# Mutations at the interface of an antibody Fv with a DUF4242 protein

The starting design is an antibody Fv modelled against a largely helical, highly charged face of the DUF4242 domain-containing protein from Mycolicibacterium thermoresistibile. All structures and binding outcomes here are computed predictions, not measurements.

Target sequence: MRIHTVRLPCYLVEWYRPEFDTDQVGDTVARLDEGVATMCGEGVEVQLLMTLAMPSDETIFGVFAAHREEDVYEVCRRAGVPVERLATALDARIAGRPWTR

Starting design: VH: DVQLQESGPSLVKPSQTLSLTCSVTGDSNTGNEWSWIRKFPGNRLEYMGYVARRGRTYYNPSLKSRISITRDTSKNQYYLDLNSVTTEDTATYYCANGSFVYWGQGTLVTVSA VL: DIVLTQSPATLSVTPGNSVSLSCRASQSIKKLLHWYQQKSHESPRLLIKYADELESGIPSRFSGSGSGTDFTLSINSVETEDFGMYFCQQSRSVNLTFGGGTKLEIK

This is the structural model for those sequences.
């Protein structure tokens, strides 16, 4: 088995989205992407590695790589979706190809 | 290197619109969000809102019906309009960048009949 | 809204002595708390970000600590240029809020 280890620490963020709507999911992801780009332009090393939309749970999950959790909190705040719950991951593995549509 | 400067009238009559301009100069990686903050007599600070370079805005709920923050990116200028002012809007108004590292000098606006 | 309560309202100190300023949040803000200094006729100046990170160019006699709801700004060996107002500010919510301030004055 081969493991691809992300160099930066990883964080799992959860957003509760009542009235789960594909347009709102797309808008949320676009806002997060903009926030990441803005923070990177300011010299902060942060990446959004993946999102996972869970319609039945009305929840979106996001996995970030960053030096510290504060940078993740700031990205989410600027995106208008402040972190409600964040968990620090000990390790993260991202397979070599996407499985999203 | 980055400099912000507020400009506009220092005296506004009640019921009028307070209009201010924030002019930004110098190279900066901070050009994506610009905020307005005001300081009342008695040293109370209030966050008013921001505008992003792409036009997305956020407004403090206490002001949401009266406030508009806009931009002209070709001039690197950012504008605050506060409608229907009262004497309680008398304050020093500041603009700042998204990280709050760079602030303008502030401009005192007095609302008086 | 997240309320930040600063104490004391005024703190008198002889230069050379050390002081601590308190900021208390109405709910947990983790480490998303920032400290500013504002002297008379000046704009706010960011001192500490994220509770304990010294901003570039700020003297090392300033330090911050705390997490959750209780935060402290410490000034080791106060200098005459340190007198003025100190504000805390939270960035846990989109609606940013400031504390009421602590005035640091000469004893």
């Amino acid at each position: 088995m081969r493991i691809h280890t992300v160099r930066l620490p990883c964080y799992l963020v959860e957003w509760y989205r009542p009235e789960f709507d594909t347009d709102q999911v797309g808008d949320t992801v676009a806002r997060l992407d903009e926030g990441v780009a803005t923070m990177c332009g300011e010299g902060v090393e942060v990446q959004l590695l993946m999102t996972l939309a869970m319609p039945s749970d009305e929840t979106i999950f996001g996995v970030f790589a960053a030096h510290r959790e504060e940078d993740v909190y700031e990205v989410c705040r600027r995106a208008g979706v402040p972190v409600e719950r964040l968990a620090t991951a000990l390790d993260a593995r991202i397979a070599g190809r996407p499985w999203t549509r | 290197d980055v400099q912000l400067q507020e400009s506009g009238p220092s005296l506004v009559k009640p019921s009028q619109t307070l209009s201010l301009t924030c002019s930004v100069t110098g190279d900066s990686n901070t050009g994506n969000e610009w905020s307005w903050i005001r300081k009342f007599p008695g040293n109370r600070l209030e966050y008013m809102g921001y505008v992003a370079r792409r036009g997305r805005t956020y407004y403090n709920p206490s002001l949401k019906s009266r406030i508009s923050i806009t931009r002209d990116t070709s001039k690197n200028q950012y504008y605050l309009d506060l409608n229907s002012v009262t004497t309680e809007d008398t304050a020093t108004y500041y603009c700042a960048n998204g990280s709050f590292v760079y602030w303008g000098q502030g401009t005192l606006v007095t609302v008086s009949a | 809204d997240i309320v930040l309560t600063q104490s004391p309202a005024t703190l008198s100190v002889t230069p050379g002595n050390s002081v601590s300023l308190s900021c208390r949040a109405s709910q947990s803000i983790k480490k998303l708390l920032h400290w500013y200094q504002q002297k008379s006729h000046e704009s706010p100046r960011l001192l500490i970000k994220y509770a304990d990170e010294l901003e570039s160019g700020i003297p090392s006699r300033f330090s911050g600590s705390g997490s959750g709801t209780d935060f402290t700004l410490s000034i080791n060996s106060v200098e005459t240029e340190d007198f003025g107002m100190y504000f805390c500010q939270q960035s846990r919510s989109v609606n940013l809020t400031f504390g009421g301030g602590t005035k640091l004055e000469i004893k």

Binder residues are marked HC (heavy chain) or LC (light chain), and unmarked residues belong to the target. Numbering runs sequentially along each chain and follows no antibody scheme.

On the heavy side, HC R56 forms a salt bridge with target E34, HC E33 rests against R78, and HC N29 and HC N32 reach G41 and T38, respectively. On the light side, LC K30 pairs with E69 and LC E53 with R68. LC Y50 lies against R68 and E70, LC L32 against E70 and Y73, and CDR-L3 covers R77 and the loop after it. Each mutant is built on the template, the best design so far, and compared with it.

## 1. LC E53D

According to the model, LC E53D likely enhances binding. This CDR-L2 position keeps its salt bridge to target R68 with a side chain one methylene shorter, while HC N29 loses its hydrogen bond to the G41 backbone. Aspartate may hold the charge in place with less flexibility, although no new contact explains the gain. The mutant becomes the template.

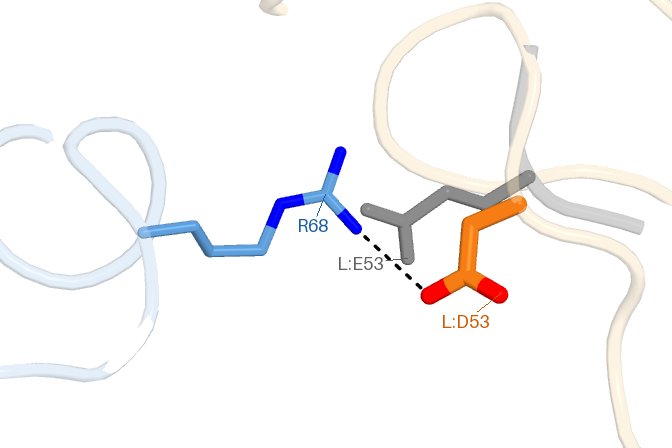
LC E53D beside target R68, with the old side chain in gray, the new one in orange and the target in blue. Each close-up shows one of several predicted models, with close polar atoms joined by dashes; the discussion ignores those that don't recur across predictions.

## 2. LC Y50K

LC Y50K is a large predicted loss for binding. The CDR-L2 tyrosine lies against target R68 and E70, whereas the lysine mutant cannot be placed reliably. A flexible cation may be a poor substitute for a broad ring beside an arginine. The tyrosine stays.

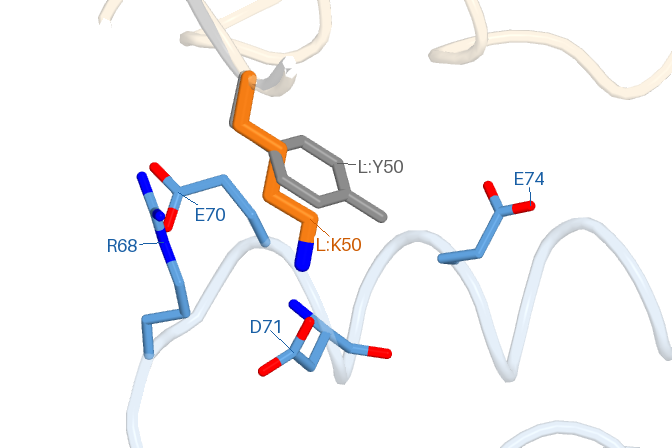
LC Y50K laid onto the template pose, with target R68, E70, D71 and E74.

## 3. HC E33D + HC A52T

The binder bearing HC E33D + HC A52T is predicted to outperform the template. In CDR-H1, aspartate forms a salt bridge with target R78, which glutamate only rested against. In CDR-H2, threonine contacts and hydrogen-bonds to E34, which alanine hardly reached. These polar pairings plausibly outweigh a close approach of like charges between HC R56 and target R31, but their shares cannot be separated. Both mutations are carried forward.

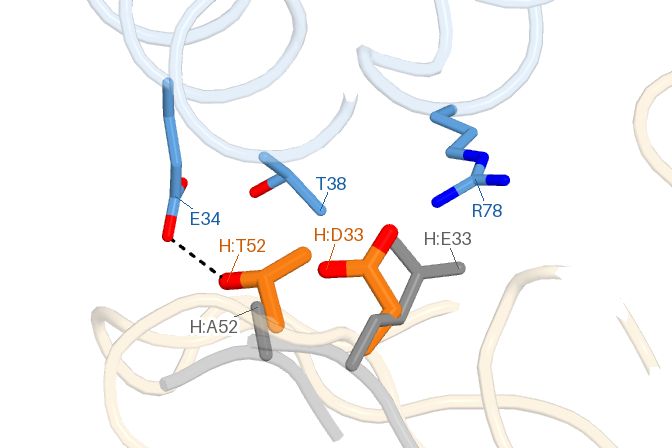
HC E33D + HC A52T with target E34, T38 and R78.

## 4. LC Y50G

Placed in the template, LC Y50G appears strongly unfavorable to predicted binding. Glycine removes the ring that covers target R68 and E70, and no dependable pose emerges. Since lysine and glycine both fare badly, loss of the tyrosine is a simpler explanation than added charge. The mutation is dropped.

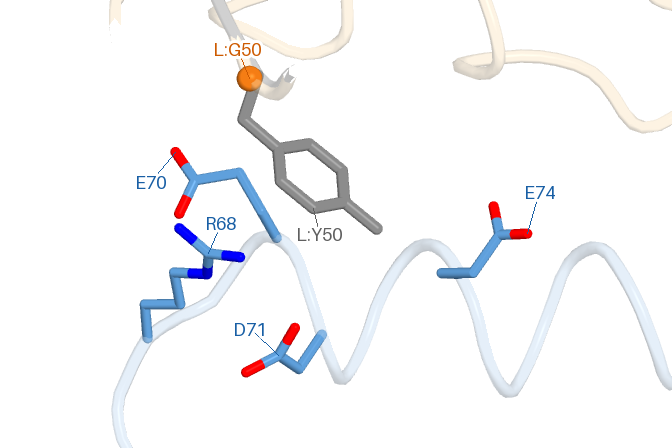
LC Y50G laid onto the template pose, with target R68, E70, D71 and E74.

## 5. HC D33L + LC S91R

The model indicates that HC D33L + LC S91R greatly diminishes binding. Leucine cannot keep the salt bridge to target R78, and arginine adds bulk and positive charge where the CDR-L3 serine only grazes E74 and R77. Either could be responsible, and the complex is too uncertain to show new contacts. Neither is kept.

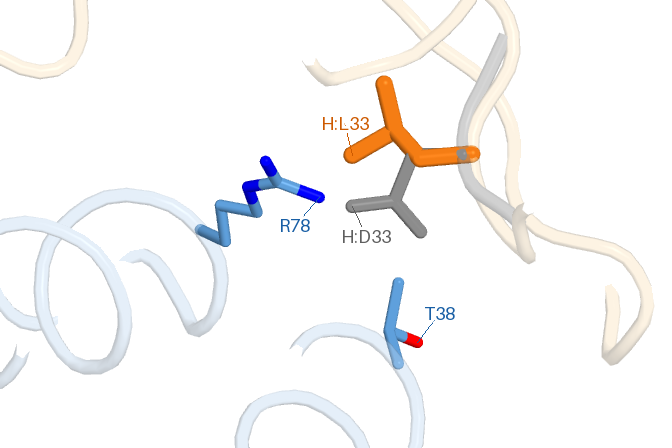
HC D33L laid onto the template pose, with target T38 and R78.

## 6. HC R54G + LC V94Q

HC R54G + LC V94Q is a computed gain for binding. In CDR-H2, glycine gives up the arginine's packing against target E34 but keeps the backbone hydrogen bond to it, and HC R53 packs there in place of HC T52. In CDR-L3, glutamine retains contact with R77 and P82 and gains a hydrogen bond to the R77 backbone, as does HC Y50. Added hydrogen bonds or reduced crowding near E34 may help, though neither mutation is tested alone. Both enter the template.

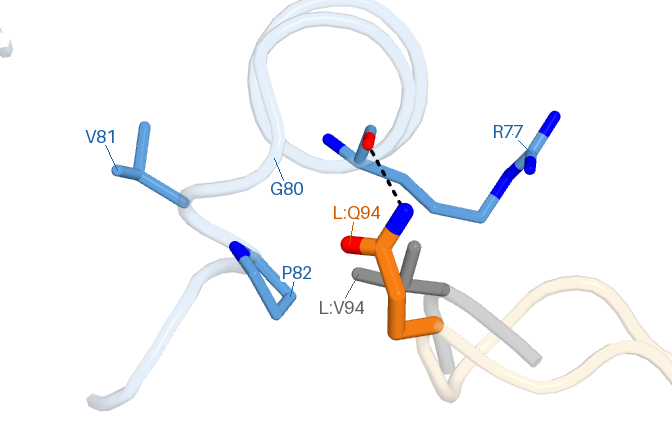
LC V94Q with target R77, G80, V81 and P82.

## 7. LC K31G + LC L96Q

The Fv carrying LC K31G + LC L96Q underperforms the template in the model. Glycine removes a CDR-L1 lysine from the acidic target residue E70, while glutamine in CDR-L3 still meets R77. LC Q94 no longer packs against R77, HC Y50 loses its hydrogen bond there, and HC R53 leaves E34. The cost may be spread over several sites, and the template stands.

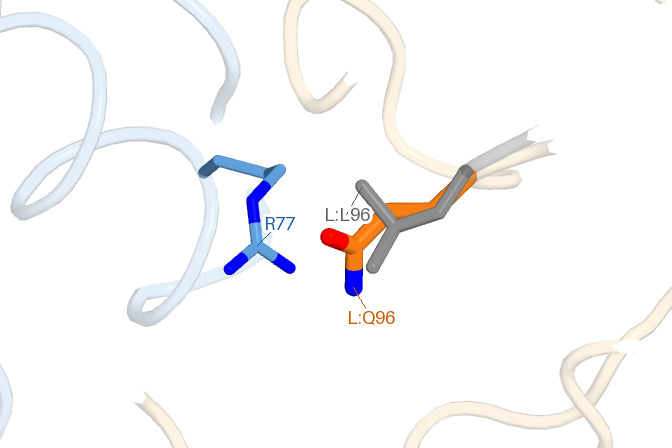
LC L96Q with target R77.

## 8. LC Q94L

LC Q94L seems inconsequential for predicted binding. Leucine forfeits the hydrogen bond to the target R77 backbone, but still lies against R77 and P82 and also reaches G80. Nonpolar contact may compensate, which suggests that the bond is dispensable. The template keeps glutamine.

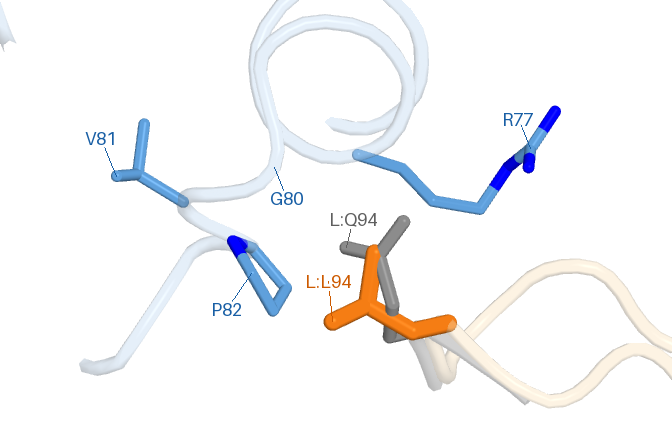
LC Q94L with target R77, G80, V81 and P82.

## 9. HC R56K + LC Q94Y

By the model's account, HC R56K + LC Q94Y likely weakens binding severely. In the template, HC R56 bridges target D27 and E34, and LC Q94 sits against R77 and P82. The mutant has no trustworthy pose. Lysine may fail to span two carboxylates as a guanidinium group can, or tyrosine may be too bulky for its site. Both are discarded.

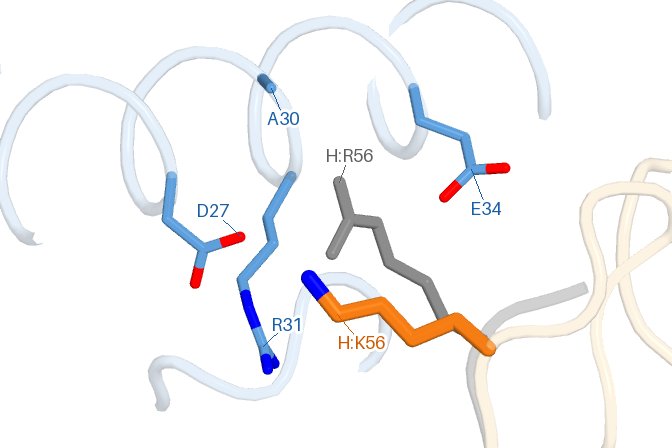
HC R56K laid onto the template pose, with target D27, A30, R31 and E34.

## 10. LC S93E + LC Q94L

LC S93E + LC Q94L is roughly neutral for modelled binding. Like the serine, glutamate only brushes target R77 and forms no salt bridge, while leucine again covers R77, G80 and P82. HC R56 gains contacts with R78 and A79 as HC Y50 loses some with R77 and R78, possibly an even exchange. The template is unchanged.

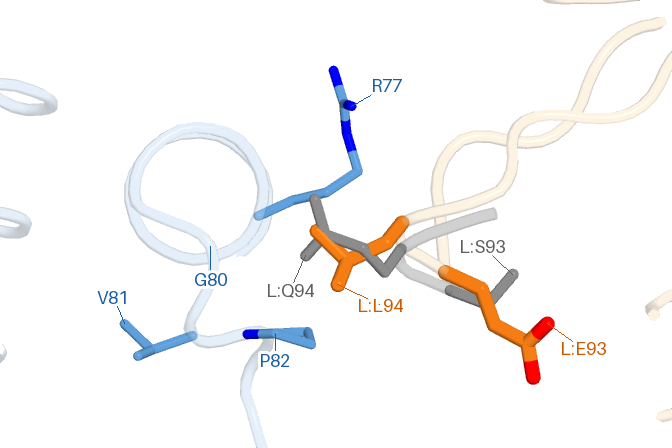
LC S93E + LC Q94L with target R77, G80, V81 and P82.

## 11. HC S99A

The binder with HC S99A is predicted to perform like the template. Serine and alanine at this CDR-H3 position both make only marginal contact with target E42 and R78, so the hydroxyl probably contributes little. Serine is retained.

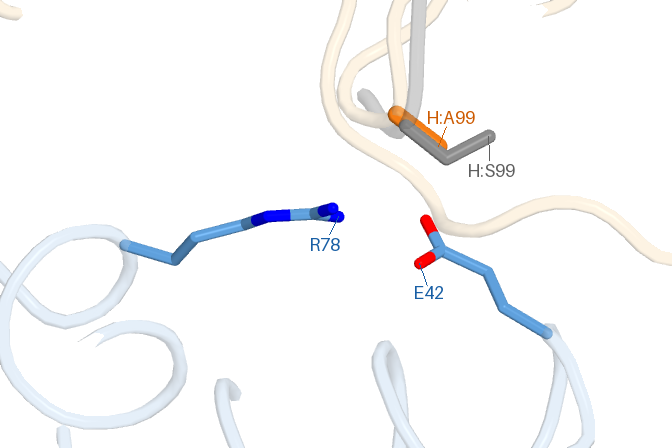
HC S99A with target E42 and R78.

## 12. LC L32M + LC S91L

Introduced together, LC L32M + LC S91L appear to leave computed binding about the same. Methionine preserves the CDR-L1 contacts with target E70 and Y73 and extends to E74, while LC Q94 loses its packing against R77. LC L91, like the serine before it, scarcely engages E74 or R77. The pair seems tolerated but is not adopted.

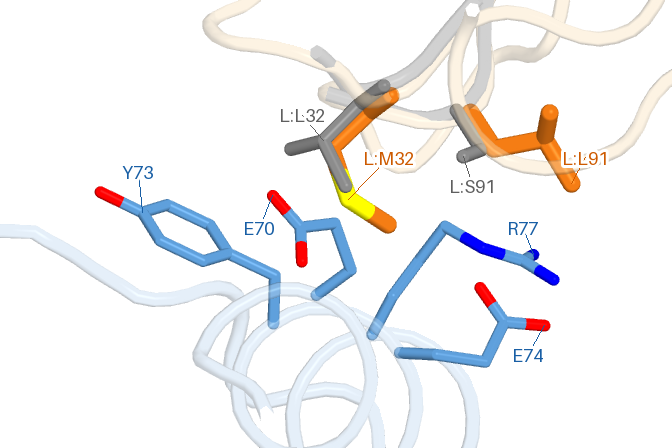
LC L32M + LC S91L with target E70, Y73, E74 and R77.

## 13. HC G54R + HC G98S

The model suggests that HC G54R + HC G98S diminishes binding. The restored arginine lies against target E34 without the backbone hydrogen bond. In CDR-H3, serine hydrogen-bonds to E42 and R78, where the glycine backbone bonded only to R78. However, HC D33 loses its salt bridge to R78, and HC Y50 loses contacts with R77 and R78. The new bonds may displace better ones, although the reversion could also contribute. Neither mutation is kept.

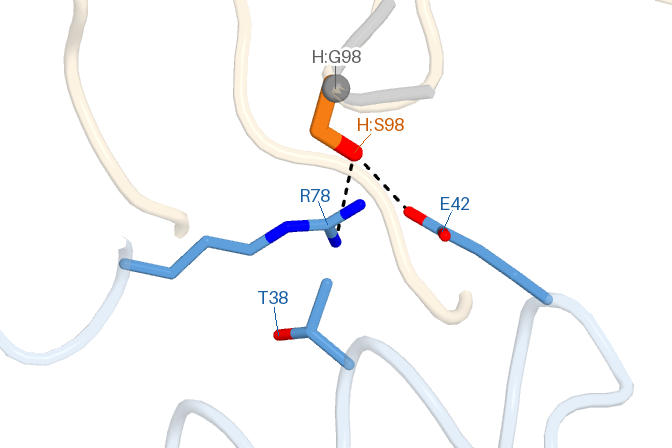
HC G98S with target T38, E42 and R78.

## 14. HC G31Q

HC G31Q amounts to no clear change in predicted binding. This CDR-H1 position trades a glancing contact with target T38 for one with E42. Its neighbors HC T30 and HC N32 engage G41 and T38, perhaps offsetting contacts lost by HC Y50 and HC R53. Glycine stays.

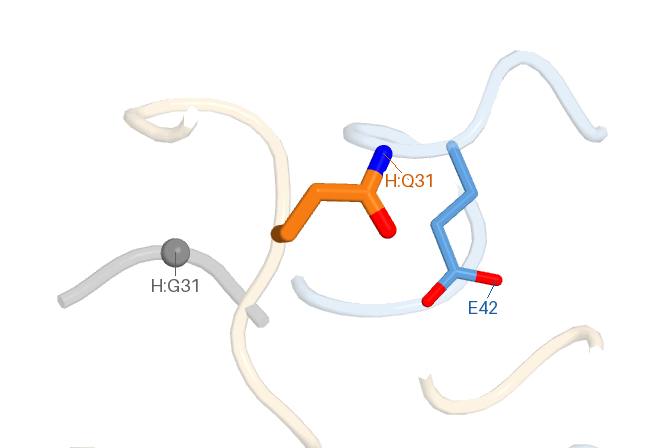
HC G31Q with target E42, the template laid onto the mutant's pose.

## 15. HC R53K

The Fv bearing HC R53K roughly matches the template in the model. Lysine keeps the charge but largely withdraws from target E34, where HC T52 packs instead. HC R56 loses its salt bridge to D27 while gaining contacts with R78 and A79, so CDR-H2 seems able to redistribute its interactions. The mutation is not carried forward.

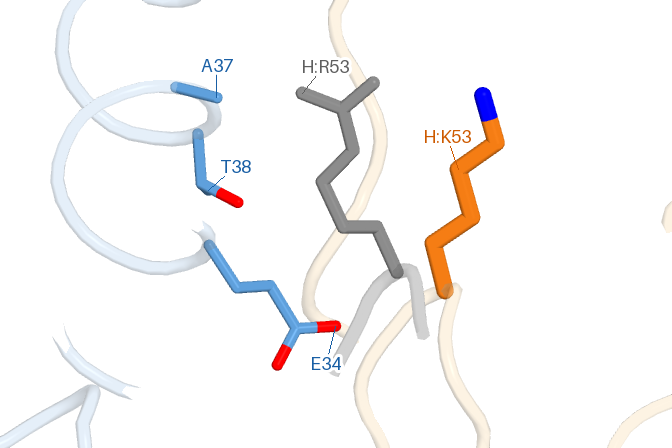
HC R53K with target E34, A37 and T38.

## 16. LC L32I

In the template, LC L32I appears unfavorable to predicted binding. Isoleucine meets target E70 and Y73 as leucine does, but LC R92 loses its hydrogen bond to the V83 backbone while LC S91 settles against R77. Branching nearer the main chain may nudge the adjacent CDR-L3. Leucine is retained.

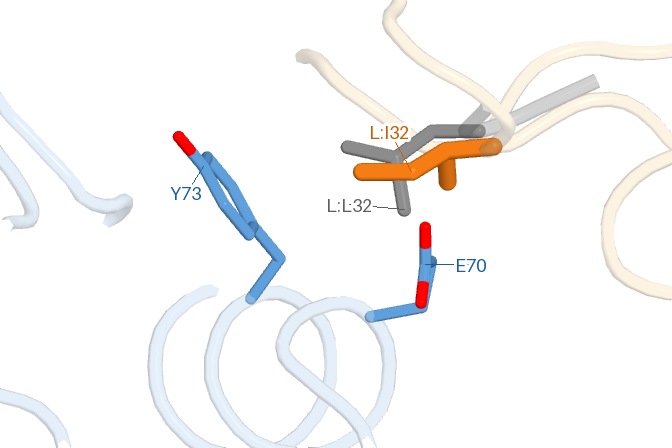
LC L32I with target E70 and Y73.

## 17. LC L32F

According to the model, LC L32F likely reduces binding sharply. The ring still contacts target E70 and Y73, and LC K30 gains a hydrogen bond to Y73. The heavy-chain contacts shift much as they do with the neutral HC R53K, so contacts alone do not explain the drop. A rigid ring may fit poorly here, and the mutation is rejected.

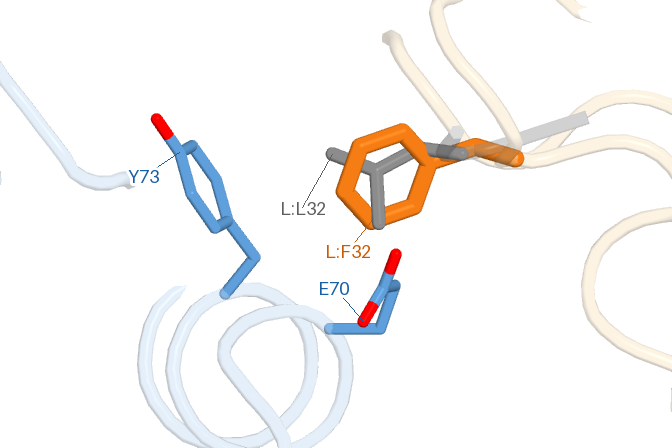
LC L32F with target E70 and Y73.

## The resulting design and what the target favors

The best design is mutant 6, which carries HC E33D + HC A52T + HC R54G + LC E53D + LC V94Q. Its interface is modelled with confidence, and it is predicted to bind far better than the starting Fv.

Final design: VH: DVQLQESGPSLVKPSQTLSLTCSVTGDSNTGNDWSWIRKFPGNRLEYMGYVTRGGRTYYNPSLKSRISITRDTSKNQYYLDLNSVTTEDTATYYCANGSFVYWGQGTLVTVSA VL: DIVLTQSPATLSVTPGNSVSLSCRASQSIKKLLHWYQQKSHESPRLLIKYADDLESGIPSRFSGSGSGTDFTLSINSVETEDFGMYFCQQSRSQNLTFGGGTKLEIK

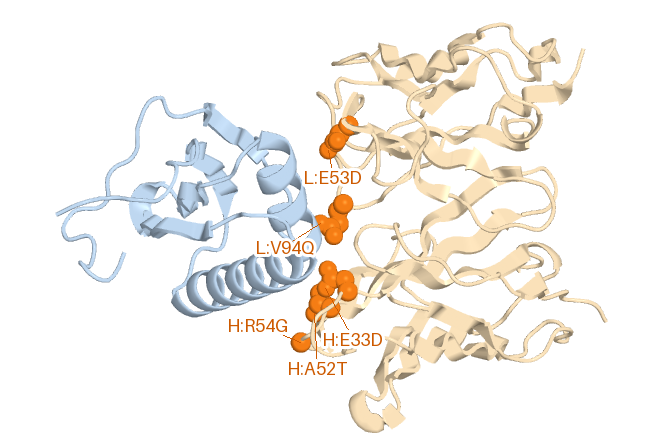
The whole final complex, with the target in pale blue, the binder in pale orange and side chains that differ from the start as orange spheres.

The predictions favor a binder that pairs the target's charges individually: aspartate at HC 33 for R78, aspartate at LC 53 for R68, arginine at HC 56 for E34 and D27, and lysine at LC 30 for E69. Threonine at HC 52 and glycine at HC 54 supply hydrogen bonds to E34. Among these, only LC D53 is tested in isolation.

Over target R68, E70 and Y73, the models prefer tyrosine at LC 50 and leucine at LC 32, where methionine also seems acceptable. Against R77 and P82, LC 94 accommodates glutamine or leucine. The clearest changes to avoid are lysine or glycine at LC 50 and isoleucine or phenylalanine at LC 32. Paired mutations also caution against disturbing the HC D33 salt bridge or replacing HC R56, while single substitutions at the marginal positions HC 31 and HC 99 bring no predicted benefit.